# Shaping a nanobody against IbaG

A glutamate sits on a strand of IbaG, a bacterial acid stress protein, with a negative charge at the tip of its flexible side chain. That strand, its neighbour and a nearby helix form the core of our site.

The target sequence: MSIGTAEIERLITEAIPGAEVNADTDDGHHYTAVVVAEAFRGKSRVQQHQMVNAALKQVLDSGELHALALKTNAPE

The starting nanobody: QVQLVESGGGLVRTGGSLRLSCAASGSISGVYNTKWYRQAPGLQREWIATIMRSGLTLYASSVEGRFTGSRENEETVYLYLNNLEPEDTAVYYCEVRDRRRGLEYWGQGTQVTVSS

In silico complex, binder last:
């Protein structure tokens, strides 16, 4: 069971309002999410990733999403 | 309601270039990313590029270095296809997503045919 990229983007955007989010996959199994949000300013990379993982907790716990690479930044 | 129209496809020789456009109209205030896909006959639809609202662009490895995306304004993005090869022959689609609702809108597609 795998989640679609649109749902990944929706979940992150709901949890982090104002975020620019892009989720993609070349193979339907390994996903990359790029998240740019003002809420990340001043936070460590670990803290930023924790915020994204919290948004995706349900789908990570259920196994619908299990191979996700994150790239996080504050806007320039 | 959001409507998308792709254009700029056509027949081109190997090594040639094309500029595709994706024009959005309607209620576009919540639309943020434009994604490009292509589908060759008998194959699954393949993601190839994303142009984010900020203008940041991302590419699939199969097209990186040859294809360039750009955002002209809130309504229109371009995808420049360079050094085209017969393997690039496909119908090219754009998709936009609504910011909070996760809704997707698709265009009708534009045919790109690359001859040897």
């Amino acid at each position: 069971m795998s989640i679609g990229t649109a749902e990944i983007e929706r979940l992150i955007t709901e949890a982090i309002p104002g975020a620019e989010v892009n989720a993609d996959t070349d193979d339907g199994h390994h996903y990359t999410a790029v998240v740019v949000a003002e809420a990340f300013r001043g936070k460590s990379r670990v803290q930023q990733h924790q915020m994204v993982n919290a948004a995706l907790k349900q789908v990570l716990d259920s196994g619908e999403l299990h191979a996700l690479a994150l790239k996080t930044n504050a806007p320039e | 309601q959001v409507q998308l129209v792709e254009s700029g496809g056509g027949l081109v020789r190997t090594g040639g270039s094309l500029r595709l456009s994706c024009a959005a109209s309607g209620s576009i205030s919540g639309v943020y990313n434009t994604k490009w896909y292509r589908q060759a006959p008998g194959l699954q639809r393949e993601w190839i590029a994303t142009i984010m609202r900020s203008g940041l662009t991302l590419y699939a490895s199969s097209v990186e270095g040859r294809f360039t995306g750009s955002r002209e304004n809130e309504e229109t993005v371009y995808l420049y296809l360079n050094n085209l090869e017969p393997e690039d022959t496909a119908v090219y689609y754009c998709e936009v997503r609504d910011r909070r609702r996760g809704l997707e809108y698709w265009g009708q597609g534009t045919q790109v045919t690359v001859s040897s």

Every structure and outcome here is computed, and none is measured. Numbering runs sequentially along each chain, and all mutations are in the binder, whose binding loops are CDR1, CDR2 and CDR3.

## The binding loops

Is binding enhanced by p.Tyr32Asn with p.Arg101Thr? No, it is predicted to diminish. Neither the start nor this variant of CDR1 and CDR3 can be placed reliably on IbaG, so contacts offer no explanation.

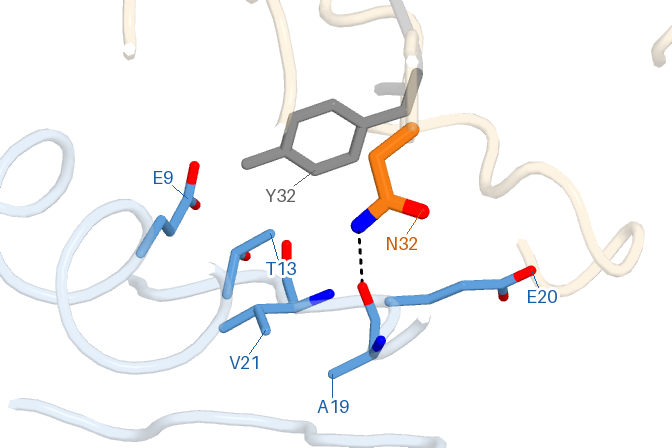
The p.Tyr32Asn mutation, old side chain gray and new orange, with target Glu9, Glu20 and Val21 in blue. Throughout, dashed lines are the polar contacts of just the one model drawn; some don't hold up in repeat predictions, and the text doesn't count them.

What is your call on p.Tyr32Thr with p.Arg53Tyr: keep, cut, or indifferent? Keep; predicted binding improves, making this the working design. Binder Thr32 finds no lasting partner, and Tyr53 in CDR2 only grazes the target's strand glutamate, Glu20, leaving the gain largely unexplained.

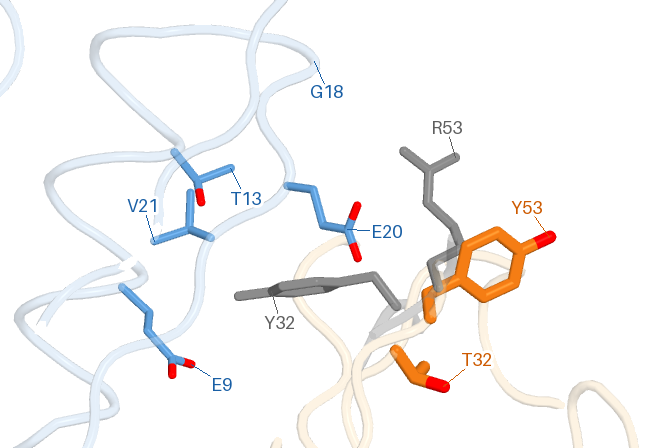
The p.Arg53Tyr and p.Tyr32Thr mutations, with target Glu9, Glu20 and Val21.

Do p.Met52Phe, p.Arg99Asn and p.Gly102Ala make a stronger binder or a weaker one? A stronger one, by prediction, and all three stay. In CDR2, Met52 lay against target Glu20, Asn22 and Val34; the phenylalanine ring covers Glu20 and Val21. In CDR3, position 99 gives up a salt bridge to target Glu9, while Ala102 meets target Ala6 on the helix, where glycine made no steady contact.

The nanobody also shifts. Its Trp47 and Thr50 engage target Asn22, and its Leu56 meets target Glu20, while polar links to target Asp24 and the Val21 backbone disappear. No single mutation can claim the gain.

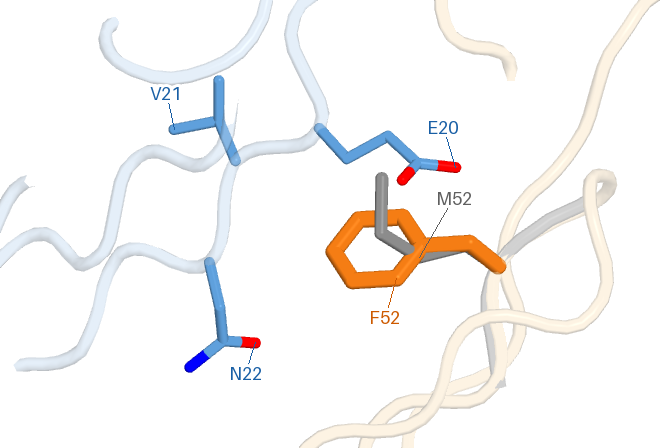
The p.Met52Phe mutation with target Glu20, Val21 and Asn22, the old binder overlaid on the new pose.

## Between helix and strand

Does the pair p.Lys35Ser and p.Ser54Lys enhance binding? No, predicted binding falls sharply, and the docking becomes uncertain. Lys35 in CDR1 tied helix to strand, with a salt bridge to target Glu9 and hydrogen bonds to Asn22 and the Ala23 backbone. Serine is probably too short for that, although binder Ser54, which hydrogen-bonded to target Glu20, is replaced too.

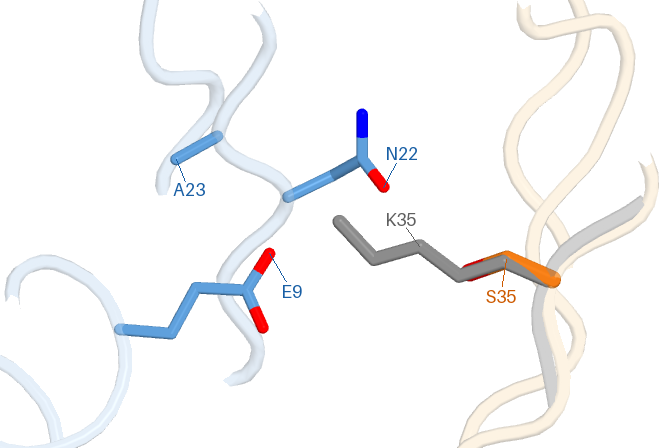
The p.Lys35Ser mutation overlaid on the earlier pose, with target Glu9, Asn22 and Ala23.

Would you keep or cut p.Phe52Ile with p.Asn99Phe? Cut; modelled binding is far worse, with no dependable placement. Branched isoleucine may fit target Glu20 and Val21 less well than a flat ring, or phenylalanine may crowd target Arg10 and Thr13, which asparagine merely brushed.

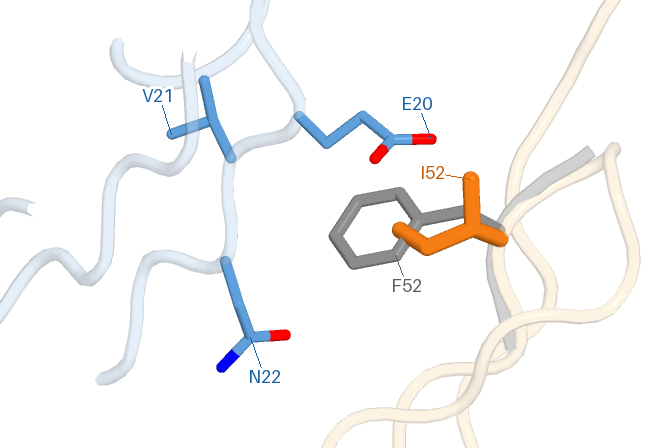
The p.Phe52Ile mutation overlaid on the earlier pose, with target Glu20, Val21 and Asn22.

Is a design with p.Leu56Ile, p.Arg97Leu, p.Asn99His and p.Arg100Lys stronger or weaker? Much weaker in the prediction, and its position is unresolved. Arg97 in CDR3 lay along target Thr5, Ala6 and Glu9, hydrogen-bonding to the first and pairing its charge with the last. Leucine can form neither bond, but three other mutations share the suspicion.

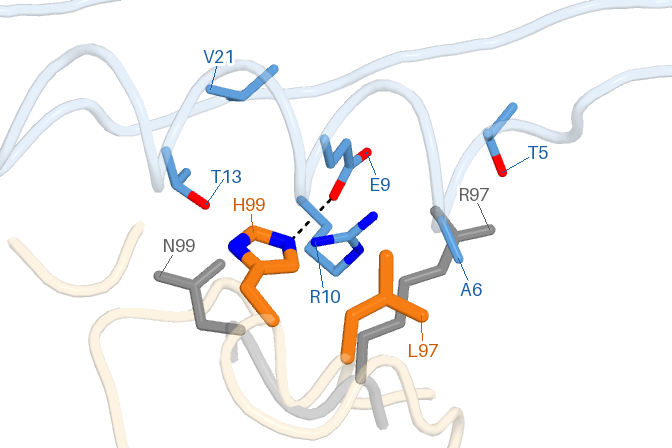
The p.Arg97Leu and p.Asn99His mutations, with target Thr5, Ala6, Glu9 and Arg10.

Is binding enhanced by p.Lys35Arg with p.Arg97Met? No, it is predicted to drop steeply, and no convincing complex emerges. Both original residues formed salt bridges with target Glu9. Methionine lacks the charge, and arginine's broad tip may not fit where lysine's did.

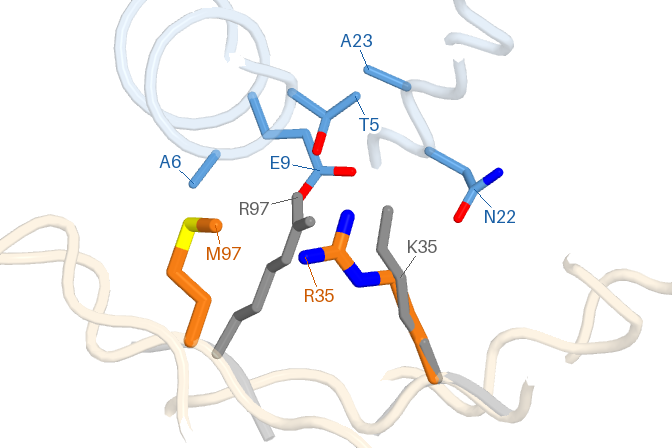
The p.Lys35Arg and p.Arg97Met mutations overlaid on the earlier pose, with target Thr5, Glu9 and Asn22.

Keep, cut, or indifferent for p.Leu56Arg with p.Arg100Lys? Keep; computed binding improves, and both join the working design. Leu56 in CDR2 rested on target Glu20 and Val36, whereas arginine answers that glutamate with a salt bridge. This is the likelier cause, since binder position 100 only skims target Arg10 before and after. Binder Trp47 also gains contact with target Asp24, and binder Ala102 with target Arg10.

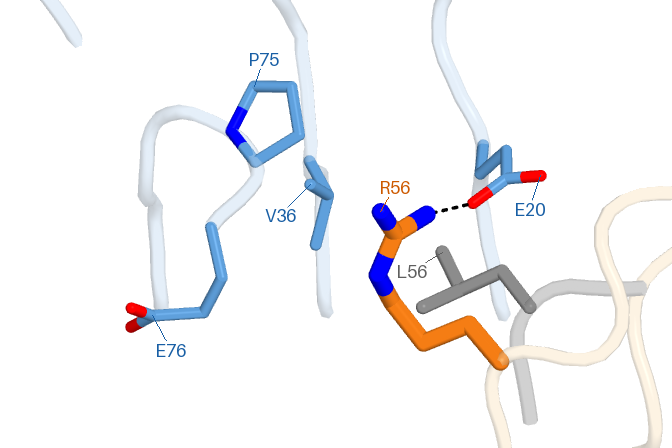
The p.Leu56Arg mutation, with target Glu20, Val36, Pro75 and Glu76.

## CDR3 and the helix

Which describes the p.Tyr53Arg, p.Arg97Lys and p.Asn99Arg variant, stronger or weaker? Far weaker, by prediction, with no trustworthy docking. Binder Tyr53 had no steady contact to lose. Lysine may not reproduce arginine's hold on target Thr5 and Glu9, or the new Arg99 may sit badly near target Arg10 in this arrangement.

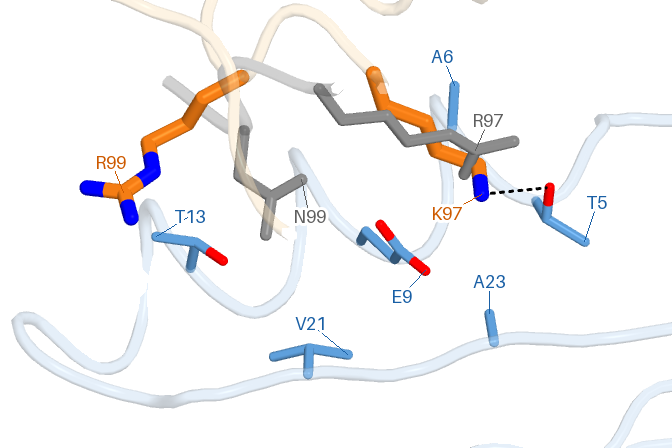
The p.Arg97Lys and p.Asn99Arg mutations, with target Thr5, Glu9 and Thr13.

Do p.Arg97Thr and p.Leu103Val enhance binding? No, the prediction is essentially unaltered, and the working design stands. Binder Thr97 hardly reaches target Glu9, binder Lys35 loses its hydrogen bond to target Asn22, and position 103 of CDR3 still has no regular partner. For all its contacts, binder Arg97 appears replaceable.

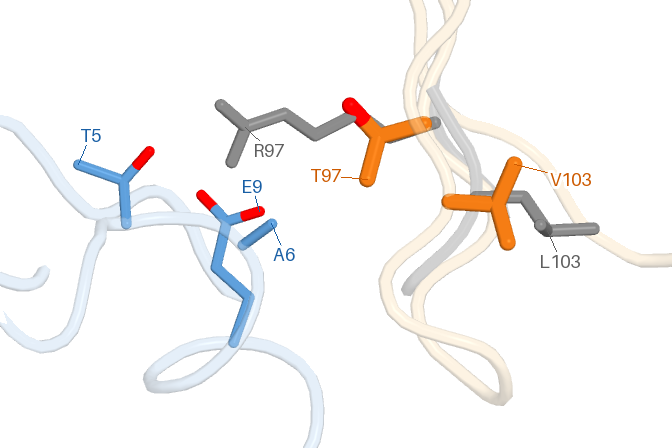
The p.Arg97Thr and p.Leu103Val mutations, with target Thr5, Ala6 and Glu9.

What is the call on p.Arg97Leu with p.Asn99Thr? Cut; predicted binding worsens. Leucine lies against target Ala6 and Glu9 without arginine's polar bonds, threonine brushes target Arg10 and Thr13, and binder Lys35 again lets go of target Asn22. Perhaps a greasy side chain beside a charge costs more than a small polar one.

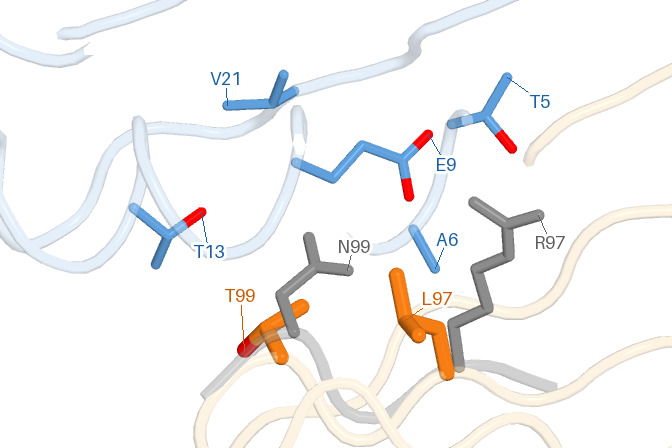
The p.Arg97Leu and p.Asn99Thr mutations, with target Ala6, Glu9 and Thr13.

Stronger or weaker with p.Lys35Leu, p.Phe52Pro, p.Arg97Tyr and p.Asn99Arg? Far weaker as modelled, with no clear way to dock. Both salt-bridge partners of target Glu9 go, as does the ring over target Glu20 and Val21. Any of these losses could contribute.

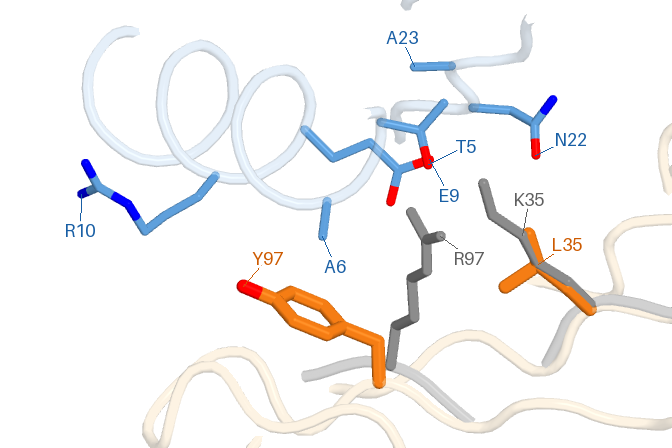
The p.Arg97Tyr and p.Lys35Leu mutations overlaid on the earlier pose, with target Ala6, Glu9 and Asn22.

Is binding enhanced by p.Arg97His with p.Asn99Tyr? No, it is predicted to be greatly diminished. Both new rings hydrogen-bond to target Glu9, but arginine's salt bridge is gone. Tyrosine also leans on target Arg10, which binder Ala102 no longer meets, suggesting that bulk here disturbs the fit along the helix.

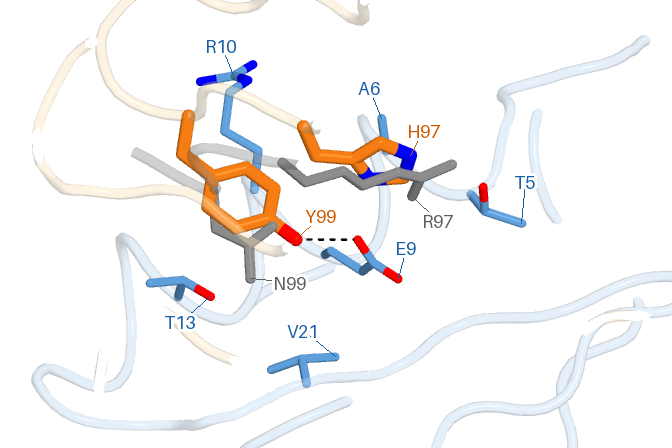
The p.Arg97His and p.Asn99Tyr mutations, with target Ala6, Glu9 and Arg10.

## Across the strand and helix faces

Would you keep or cut p.Thr50Asn with p.Asn99Lys? Cut; computed binding is much worse. Asn50 in CDR2 preserves threonine's hydrogen bond to target Asn22 and adds packing, while lysine only grazes target Arg10 and Thr13. These contacts do not explain so large a loss.

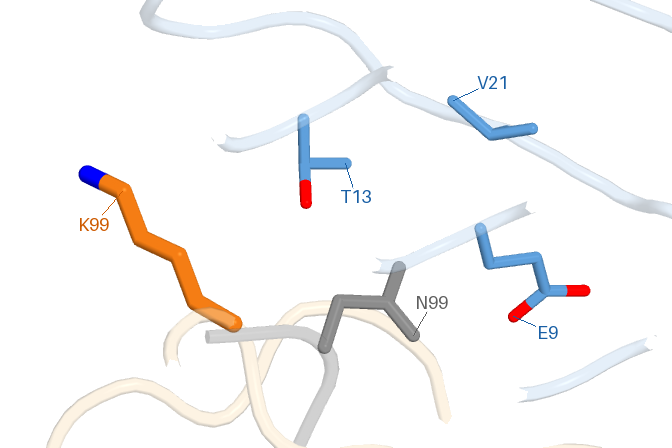
The p.Asn99Lys mutation, with target Glu9, Thr13 and Val21.

Do p.Phe52Met, p.Ser54Arg, p.Arg56Ile and p.Asn99Thr give a stronger binder or a weaker one? A weaker one, by prediction. The salt bridge to target Glu20 passes from binder position 56 to 54. Methionine meets target Glu20, Asn22 and Val34, isoleucine skims Val36, and threonine rests on Glu9. The nanobody shifts, regaining links to target Val21 and Asp24 while its Trp47 and Thr50 leave target Asn22, apparently a poor exchange.

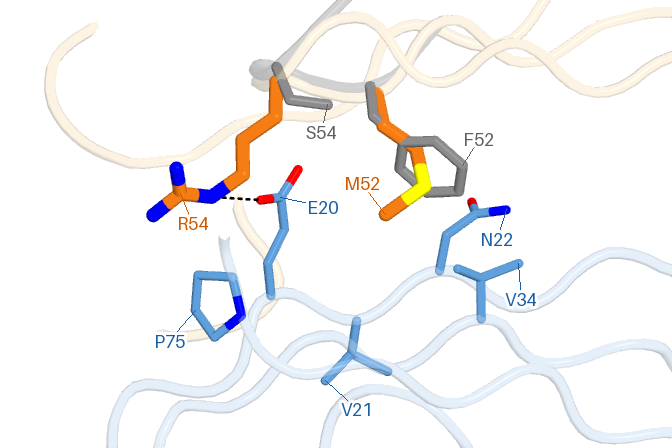
The p.Phe52Met and p.Ser54Arg mutations with target Glu20, Asn22 and Val34, the old binder overlaid on the new pose.

Is binding enhanced by p.Gly30Ser, p.Tyr53Arg, p.Arg97Thr and p.Asn99Ser? Yes, it is predicted to be, and all four are kept. Binder positions 30 and 53 have no stable contact before or after. In CDR3, Thr97 trades arginine's wider reach for packing against target Ala6, and Ser99 just brushes target Arg10.

Elsewhere, binder Asn33 hydrogen-bonds to the target's Val21 backbone, and binder Thr50 and Ala102 gain packing against target Asn22 and Glu7, respectively. Smaller CDR3 side chains may let the surfaces settle together, though no design isolates that effect.

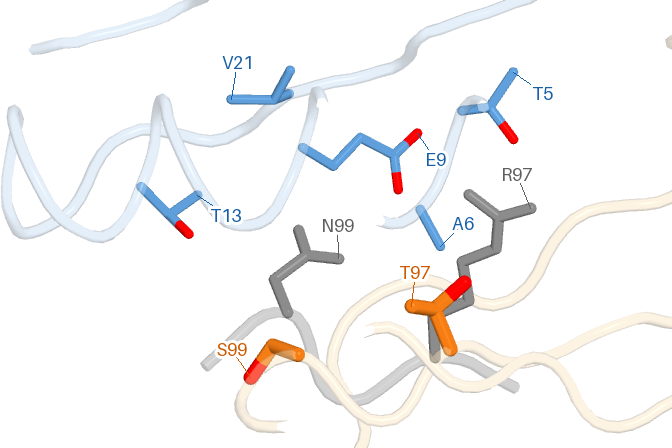
The p.Arg97Thr and p.Asn99Ser mutations, with target Thr5, Ala6, Glu9 and Thr13.

## The whole interface

This last design is the best overall, with a confidently modelled interface and far better predicted binding than the start.

Its sequence: QVQLVESGGGLVRTGGSLRLSCAASGSISSVTNTKWYRQAPGLQREWIATIFRSGRTLYASSVEGRFTGSRENEETVYLYLNNLEPEDTAVYYCEVTDSKRALEYWGQGTQVTVSS

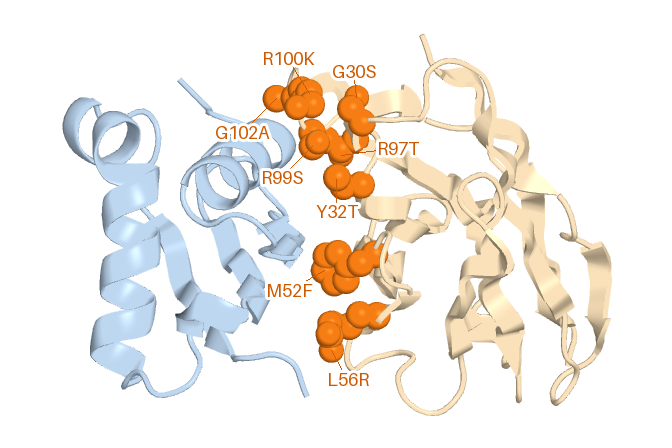
The final complex, target pale blue and binder pale orange, with side chains that differ from the start as orange spheres.

So what does IbaG want from a binder? Around target Glu20, the predictions favor a CDR2 with an aromatic Phe52, a small hydrogen-bonding Ser54 and a positive Arg56. Around target Asn22, they favor the binder's polar Thr50, with hydrophobic packing from its Trp47 and Leu58. Binder Lys35 links target Glu9 to the strand backbone, which binder Asn33 also holds.

Along the helix, the predictions favor small CDR3 residues, Thr97, Ser99 and Ala102, with binder Glu104 hydrogen-bonding to target Thr5. They disfavor replacing binder Lys35 or Phe52, putting leucine, methionine or a ring at 97, and putting a bulky or positive residue at 99. Because the mutations always come in groups, each of these preferences remains an inference.